The target is a CopG family transcriptional regulator from Deinococcus.

Target sequence: MTKKAGRPKAAPKRVTVTLSQHHAEELQRLAVEADVSLSALCAHVLERYAIQDRQLMTNDIIAQRLEAITERHAQDFAARFGDVLLRTAHETVAMRRQLMALTAVEQGKEAADQLKEATWQAAVKTLRPYTQRVRGEDESESASS

Starting minibinder sequence: SEEKRKQNKLFVNIFLALIKIYSGLVKLLEKSGHEKVAQYWADKFQKHIDDFTAILKEEAPKEIFDDFKKRLNKILNA

All structures and outcomes here are computed rather than measured, with each effect judged by comparing how the predicted interfaces score.

## Trial 1: positions 45 and 73

Q: How do the binder swaps Phe45His and Asn73Asp change the starting design?

A: The pair scores above it, and this design becomes the template, the running best on which new swaps are made. Neither position, in helices 2 and 3 respectively, has a steady target contact before or after. Binder Tyr22 gains contact with target Glu91, but the swapped residues offer no direct explanation.

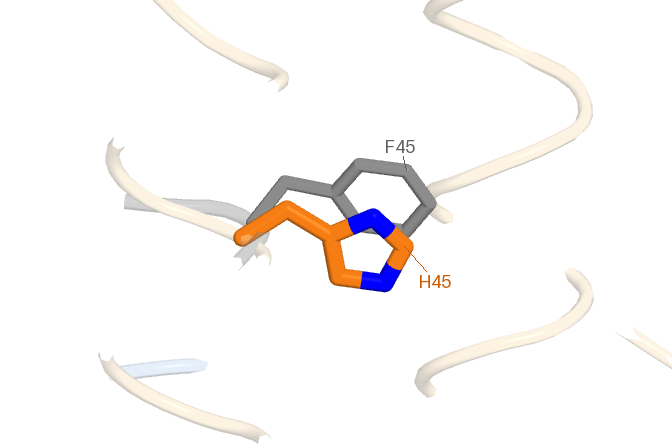
Phe45His has no target residue near enough to draw; close-ups show old side chains in gray, new ones in orange and target residues in blue. These views use one predicted model apiece and draw its polar contacts as dashes; only those that persist from model to model count as bonds in the text.

## Trial 2: positions 44 and 58

Q: What happens with Lys44Glu and Glu58Leu, both in binder helix 2?

A: The design scores level with the template, which stays. Position 44 trades its salt bridge with target Glu91 for a like-charge encounter, and Leu58 gives up the salt bridge with target Arg80. Either these bridges matter little, or new contacts compensate, such as a hydrogen bond from binder His45 to target Thr92.

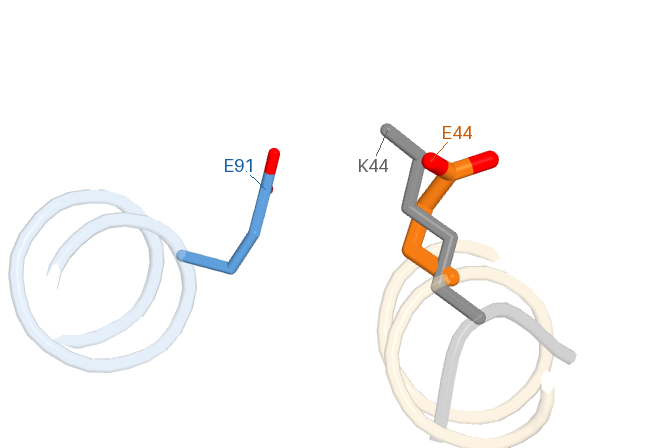
Lys44Glu is shown with target Glu91.

## Trial 3: positions 15 and 52

Q: How does the binder fare with Phe15Met and Phe52Arg?

A: It scores below the template. In helix 1, Met15 keeps contact with target Leu85 and adds Phe81. Across in helix 2, Phe52 rests against target Phe81 and Val84, whereas Arg52 leaves Phe81 and hydrogen-bonds to Thr88. The binder also shifts position. A charged side chain may suit this hydrophobic patch poorly, though either swap could be responsible.

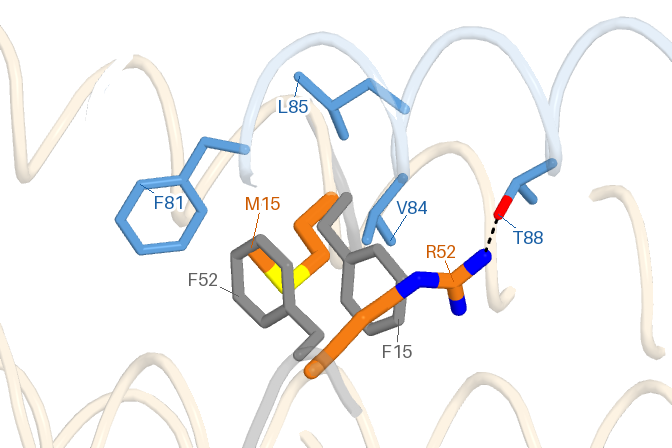
Phe52Arg and Phe15Met are shown with target Phe81, Val84, Leu85 and Thr88, the old binder overlaid on the new pose.

## Trial 4: positions 41 and 58

Q: What is the effect of Trp41Asp with Glu58Asp?

A: Together they are expected to reduce affinity. Trp41, in binder helix 2, covers target Glu91, Ala94 and Met95 and hydrogen-bonds to Gln98; the small, charged Asp41 reaches only Met95. Asp58 loses the bridge to target Arg80, but that loss was tolerated in trial 2, making the missing tryptophan the likelier cause.

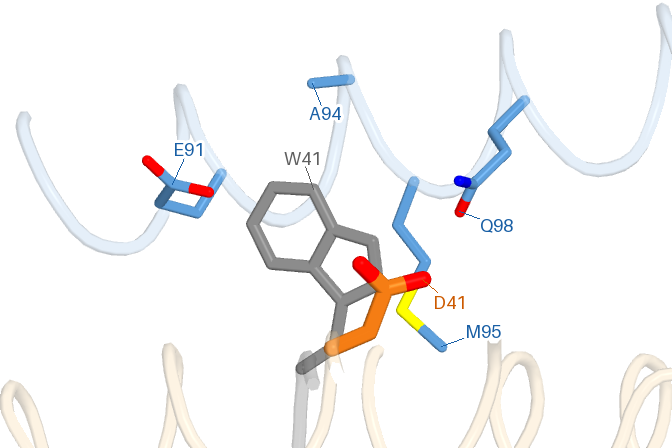
Trp41Asp is shown with target Glu91, Ala94, Met95 and Gln98.

## Trial 5: positions 18 and 44

Q: Where do Leu18Glu and Lys44Arg leave the binder?

A: They leave the score about unchanged, and the template stands. Glu18, in helix 1, retains leucine's contacts with target Leu85 and Thr88 but loses Ala89. Arg44 preserves the salt bridge to target Glu91. Tolerating a charge in such nonpolar surroundings is surprising; perhaps glutamate's carbon stem partly substitutes for leucine.

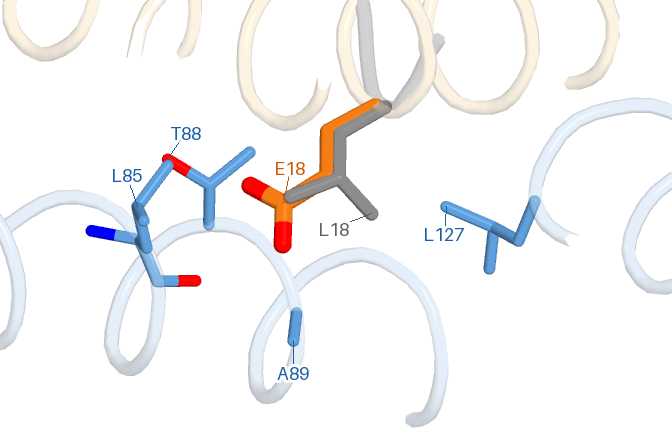
Leu18Glu is shown with target Leu85, Thr88, Ala89 and Leu127.

## Trial 6: positions 25 and 55

Q: How do Leu25His and Ile55Met compare with the template?

A: The result is inferior by the score. His25, in binder helix 1, meets target Met95, Arg96 and Thr119 just as leucine does. Met55, in helix 2, keeps target Arg80 and Phe81 and adds Val84. Beyond binder Ala17 parting from target Thr126, the contacts explain little, although a polar ring may fit leucine's site less well.

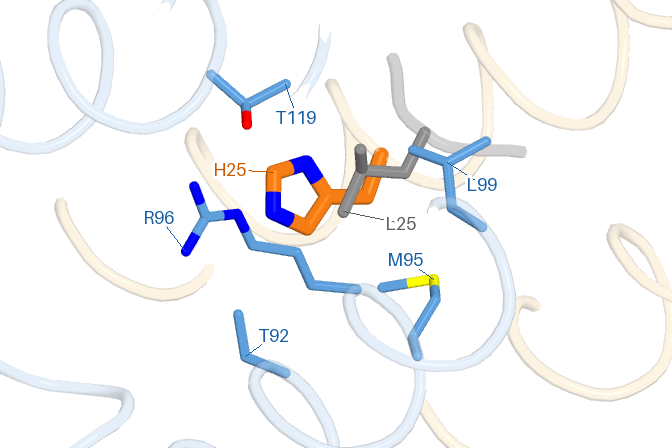
Leu25His is shown with target Thr92, Met95, Arg96, Leu99 and Thr119.

## Trial 7: positions 34 and 58

Q: What follows from His34Phe and Glu58Asn?

A: No clear change in affinity is predicted, so the template is kept. In the binder's loop, Phe34 still touches target Leu102 and Glu106 but cannot make histidine's hydrogen bond to Glu106. Asn58 loses the salt bridge to target Arg80. Both polar links appear dispensable in this combination.

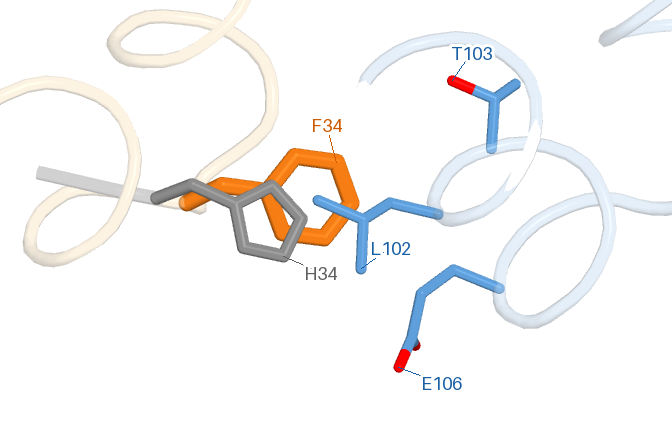
His34Phe is shown with target Leu102, Thr103 and Glu106.

## Trial 8: positions 8 and 22

Q: What do Asn8Leu and Tyr22Trp do in binder helix 1?

A: The design ties with the template and is set aside. Leu8 settles against target Phe77 and Phe81, which asparagine only grazes. The bulkier Trp22 keeps target Met95 but loses tyrosine's contacts with Glu91 and Thr92. A gain and a loss may be cancelling.

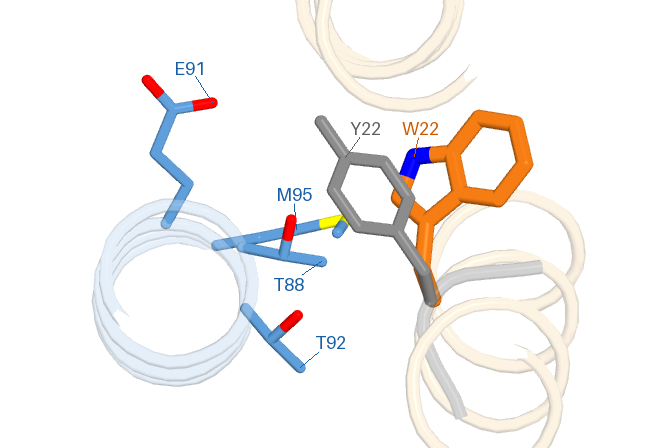
Tyr22Trp is shown with target Thr88, Glu91, Thr92 and Met95.

## Trial 9: positions 19 and 34

Q: How does the pairing of Ile19Leu and His34Arg score?

A: It falls below the template. Leu19, in binder helix 1, loses isoleucine's faint contact with target Thr88. Arg34 stays against target Leu102, hydrogen-bonds to its backbone and forms a salt bridge with Glu106. Binder Val37 leaves target Gln98, but it also did so in level-scoring trials, so the contacts do not account for the drop.

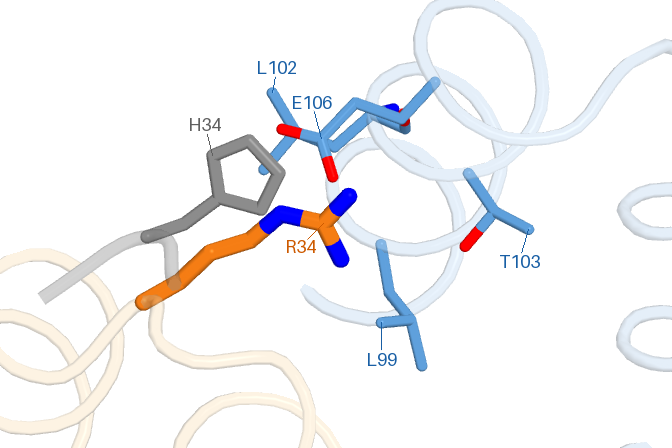
His34Arg is shown with target Leu99, Leu102, Thr103 and Glu106.

## Trial 10: positions 18 and 29

Q: What is predicted for Leu18Lys with Leu29Met, both in binder helix 1?

A: They are expected to hurt greatly. Lys18 keeps target Thr88 but exchanges nonpolar contact with Leu85 and Ala89 for a hydrogen bond to the Leu85 backbone. Met29 retains target Met95 and Leu99 and adds Gln98. Burying lysine's positive charge is a plausible cause, but glutamate was tolerated here, so charge as such cannot be the whole explanation.

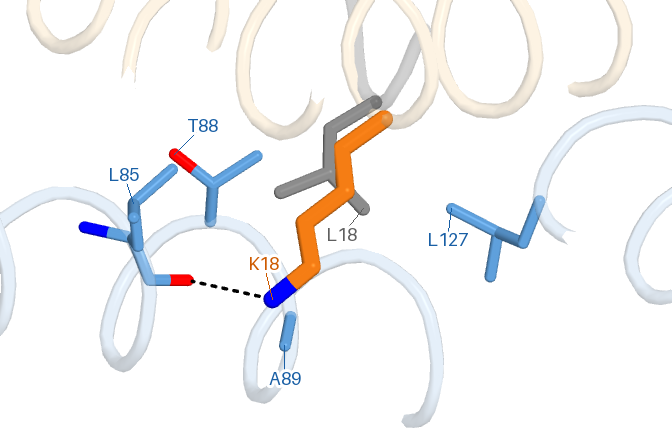
Leu18Lys is shown with target Leu85, Thr88, Ala89 and Leu127.

## Trial 11: positions 10 and 21

Q: How do Leu10Ile and Ile21Met affect binder helix 1?

A: By the score, the design is inferior. Ile10 loses leucine's contact with target Tyr130. Met21 touches target Ala123, Thr126 and Leu127, as isoleucine does, but binder Ala17 leaves Thr126. Both swaps remain hydrophobic, which suggests that side-chain shape matters along this target helix.

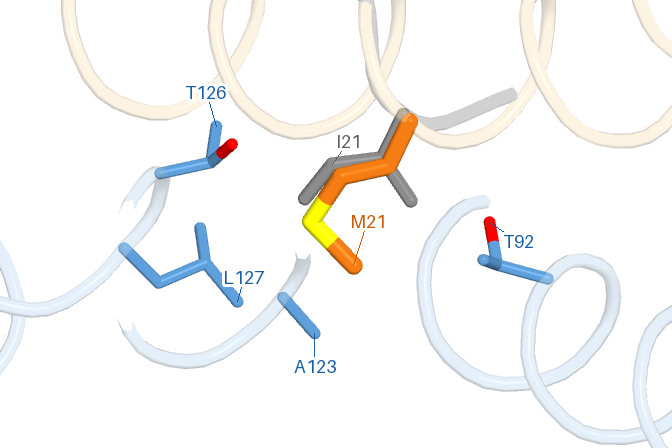
Ile21Met is shown with target Thr92, Ala123, Thr126 and Leu127.

## Trial 12: positions 21 and 55

Q: What comes of Ile21Leu with Ile55Trp?

A: Predicted affinity is reduced. Leu21 retains target Ala123, Thr126 and Leu127, while Trp55 keeps target Arg80 but loses Phe81. Binder Phe11 and Phe15 also both leave target Leu85. The large ring may disturb this hydrophobic cluster, though an altered fit at position 21 could contribute.

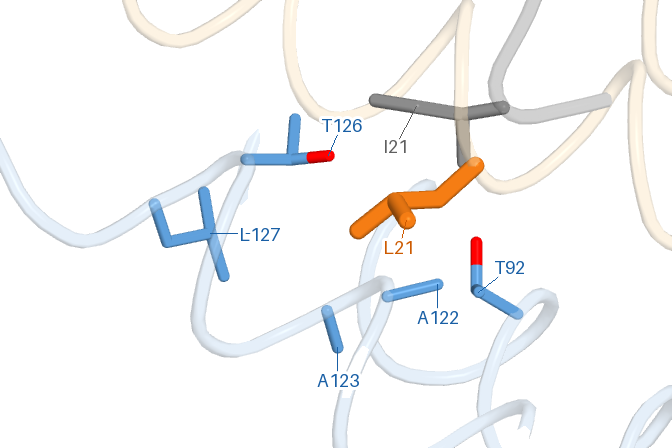
Ile21Leu is shown with target Thr92, Ala122, Ala123, Thr126 and Leu127.

## Trial 13: positions 48 and 53

Q: How do His48Asn and Thr53Ser in binder helix 2 fare?

A: They are expected to enhance affinity, and both enter the template. His48 touches target Arg87, Thr88 and Glu91 but hydrogen-bonds only to Glu91; Asn48 hydrogen-bonds to each. Position 53 has no steady target contact with either residue. Asparagine's compact amide, both donor and acceptor, probably suits this polar patch, although it is not tested alone.

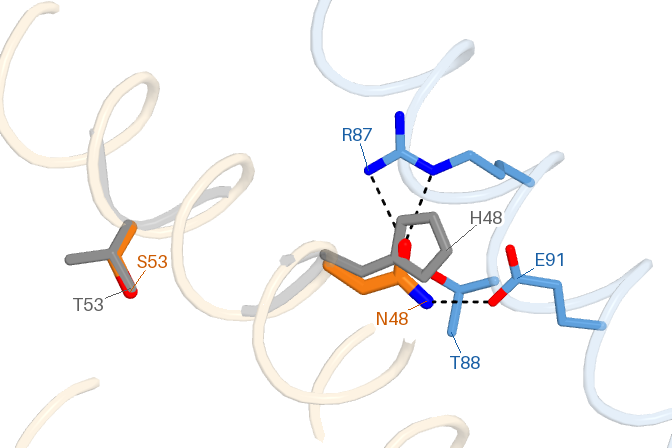
His48Asn and Thr53Ser are shown with target Arg87, Thr88 and Glu91, the old binder overlaid on the new pose.

## Trial 14: positions 11 and 48

Q: What do Phe11Glu and Asn48Tyr do to the new template?

A: The combination is expected to hurt. Glu11, in binder helix 1, keeps target Phe81 but loses Leu85. Tyr48 lies against target Thr88 and Glu91 without asparagine's hydrogen bonds, and binder Tyr22 loses its own bond to Glu91. Weaker nonpolar contact and the broken polar network could each contribute.

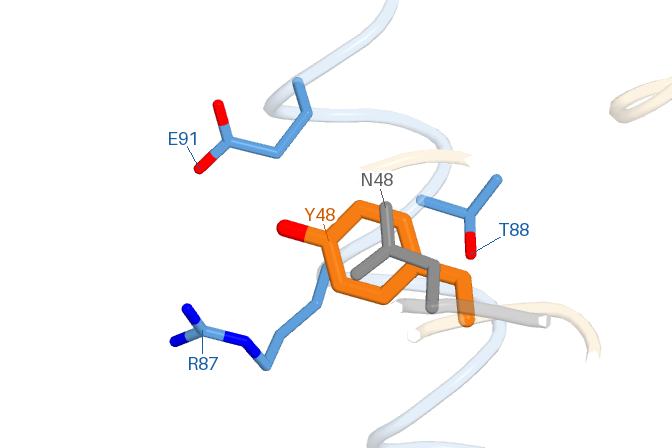
Asn48Tyr is shown with target Arg87, Thr88 and Glu91.

## Trial 15: positions 8 and 25

Q: How does the binder score with Asn8Leu and Leu25Asn?

A: It comes in below the template. Leu8 adds target Phe81 to its contact with Phe77. Leu25 spans target Thr92, Met95, Arg96 and Thr119, whereas Asn25 holds only Met95. Since Leu8 appeared in a level-scoring design and His25 in a lower-scoring one, position 25 probably needs a nonpolar side chain.

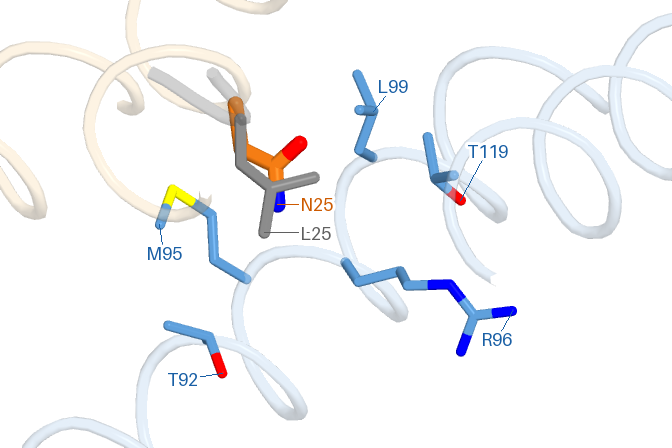
Leu25Asn is shown with target Thr92, Met95, Arg96, Leu99 and Thr119.

## Trial 16: positions 18 and 21

Q: What is the outcome of Leu18Thr with Ile21Val?

A: The template remains superior by the score. Binder Thr18 keeps target Thr88 but loses Ala89, and Val21 keeps target Ala123 and Thr126 but loses Leu127. These shorter side chains probably leave the space between the target's helices underfilled.

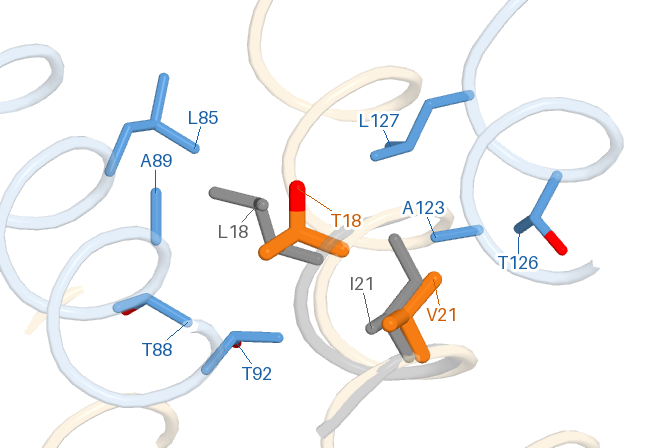
Ile21Val and Leu18Thr are shown with target Leu85, Thr88, Ala89, Ala123, Thr126 and Leu127.

## Trial 17: positions 32 and 45

Q: How do Ser32Ala and His45Arg change the prediction?

A: They are expected to help, and both join the template. Ser32, in binder helix 1, brushes target Leu99 and Glu106; Ala32 brushes only Glu106. Position 45 still has no steady target contact, while binder Ile14 regains target Leu85. Direct contacts explain little, but alanine and arginine both favor helices and may stabilize the binder.

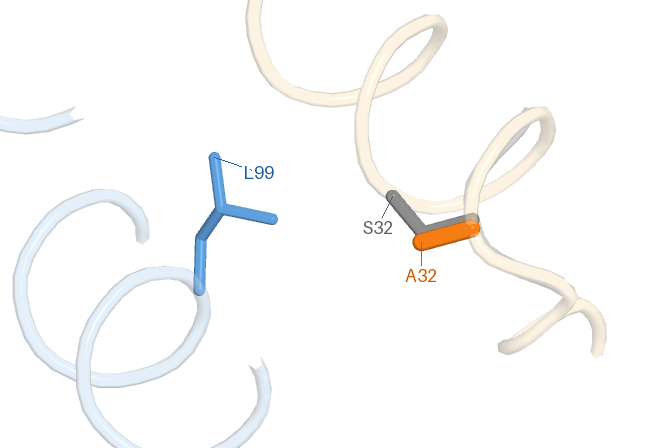
Ser32Ala is shown with target Leu99.

## What this target wants

The design from trial 17 is the overall best. It scores far above the start, with a confidently predicted interface, and carries Ser32Ala, Phe45Arg, His48Asn, Thr53Ser and Asn73Asp.

Final sequence: SEEKRKQNKLFVNIFLALIKIYSGLVKLLEKAGHEKVAQYWADKRQKNIDDFSAILKEEAPKEIFDDFKKRLDKILNA

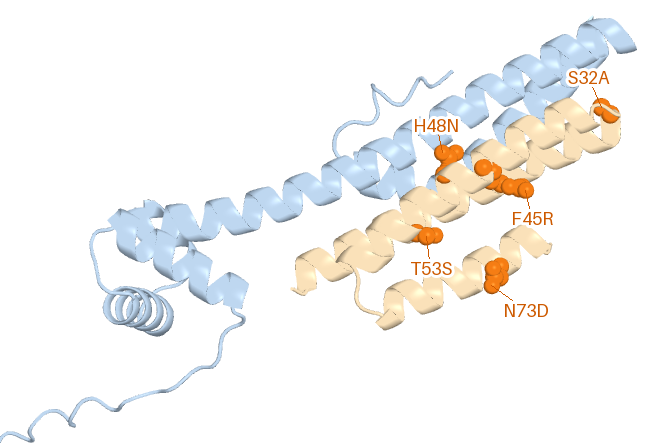
The final complex shows the target in pale blue, the binder in pale orange and side chains that differ from the start as orange spheres.

The predictions favor a well-fitted hydrophobic face, although paired swaps leave individual contributions uncertain. Binder Phe11, Phe15, Phe52 and Ile55 cover the patch around target Phe81 and Leu85. Binder Leu18, Ile21 and Leu25 supply aliphatic side chains between the target's helices, and every design replacing Ile21 or Leu25 scores lower. A large aromatic, binder Trp41, suits the surface by target Met95 and Gln98.

Among polar contacts, the predictions favor a compact amide at binder position 48, facing target Arg87, Thr88 and Glu91. Salt bridges from binder positions 44 and 58 appear optional. Away from the main contacts, they favor Ala32 with Arg45.

The predictions argue against lysine at binder position 18, shortening 18 and 21 together, polar residues at 25, bulky rings at 48 or 55, and charges in place of the aromatics at 11, 41 or 52.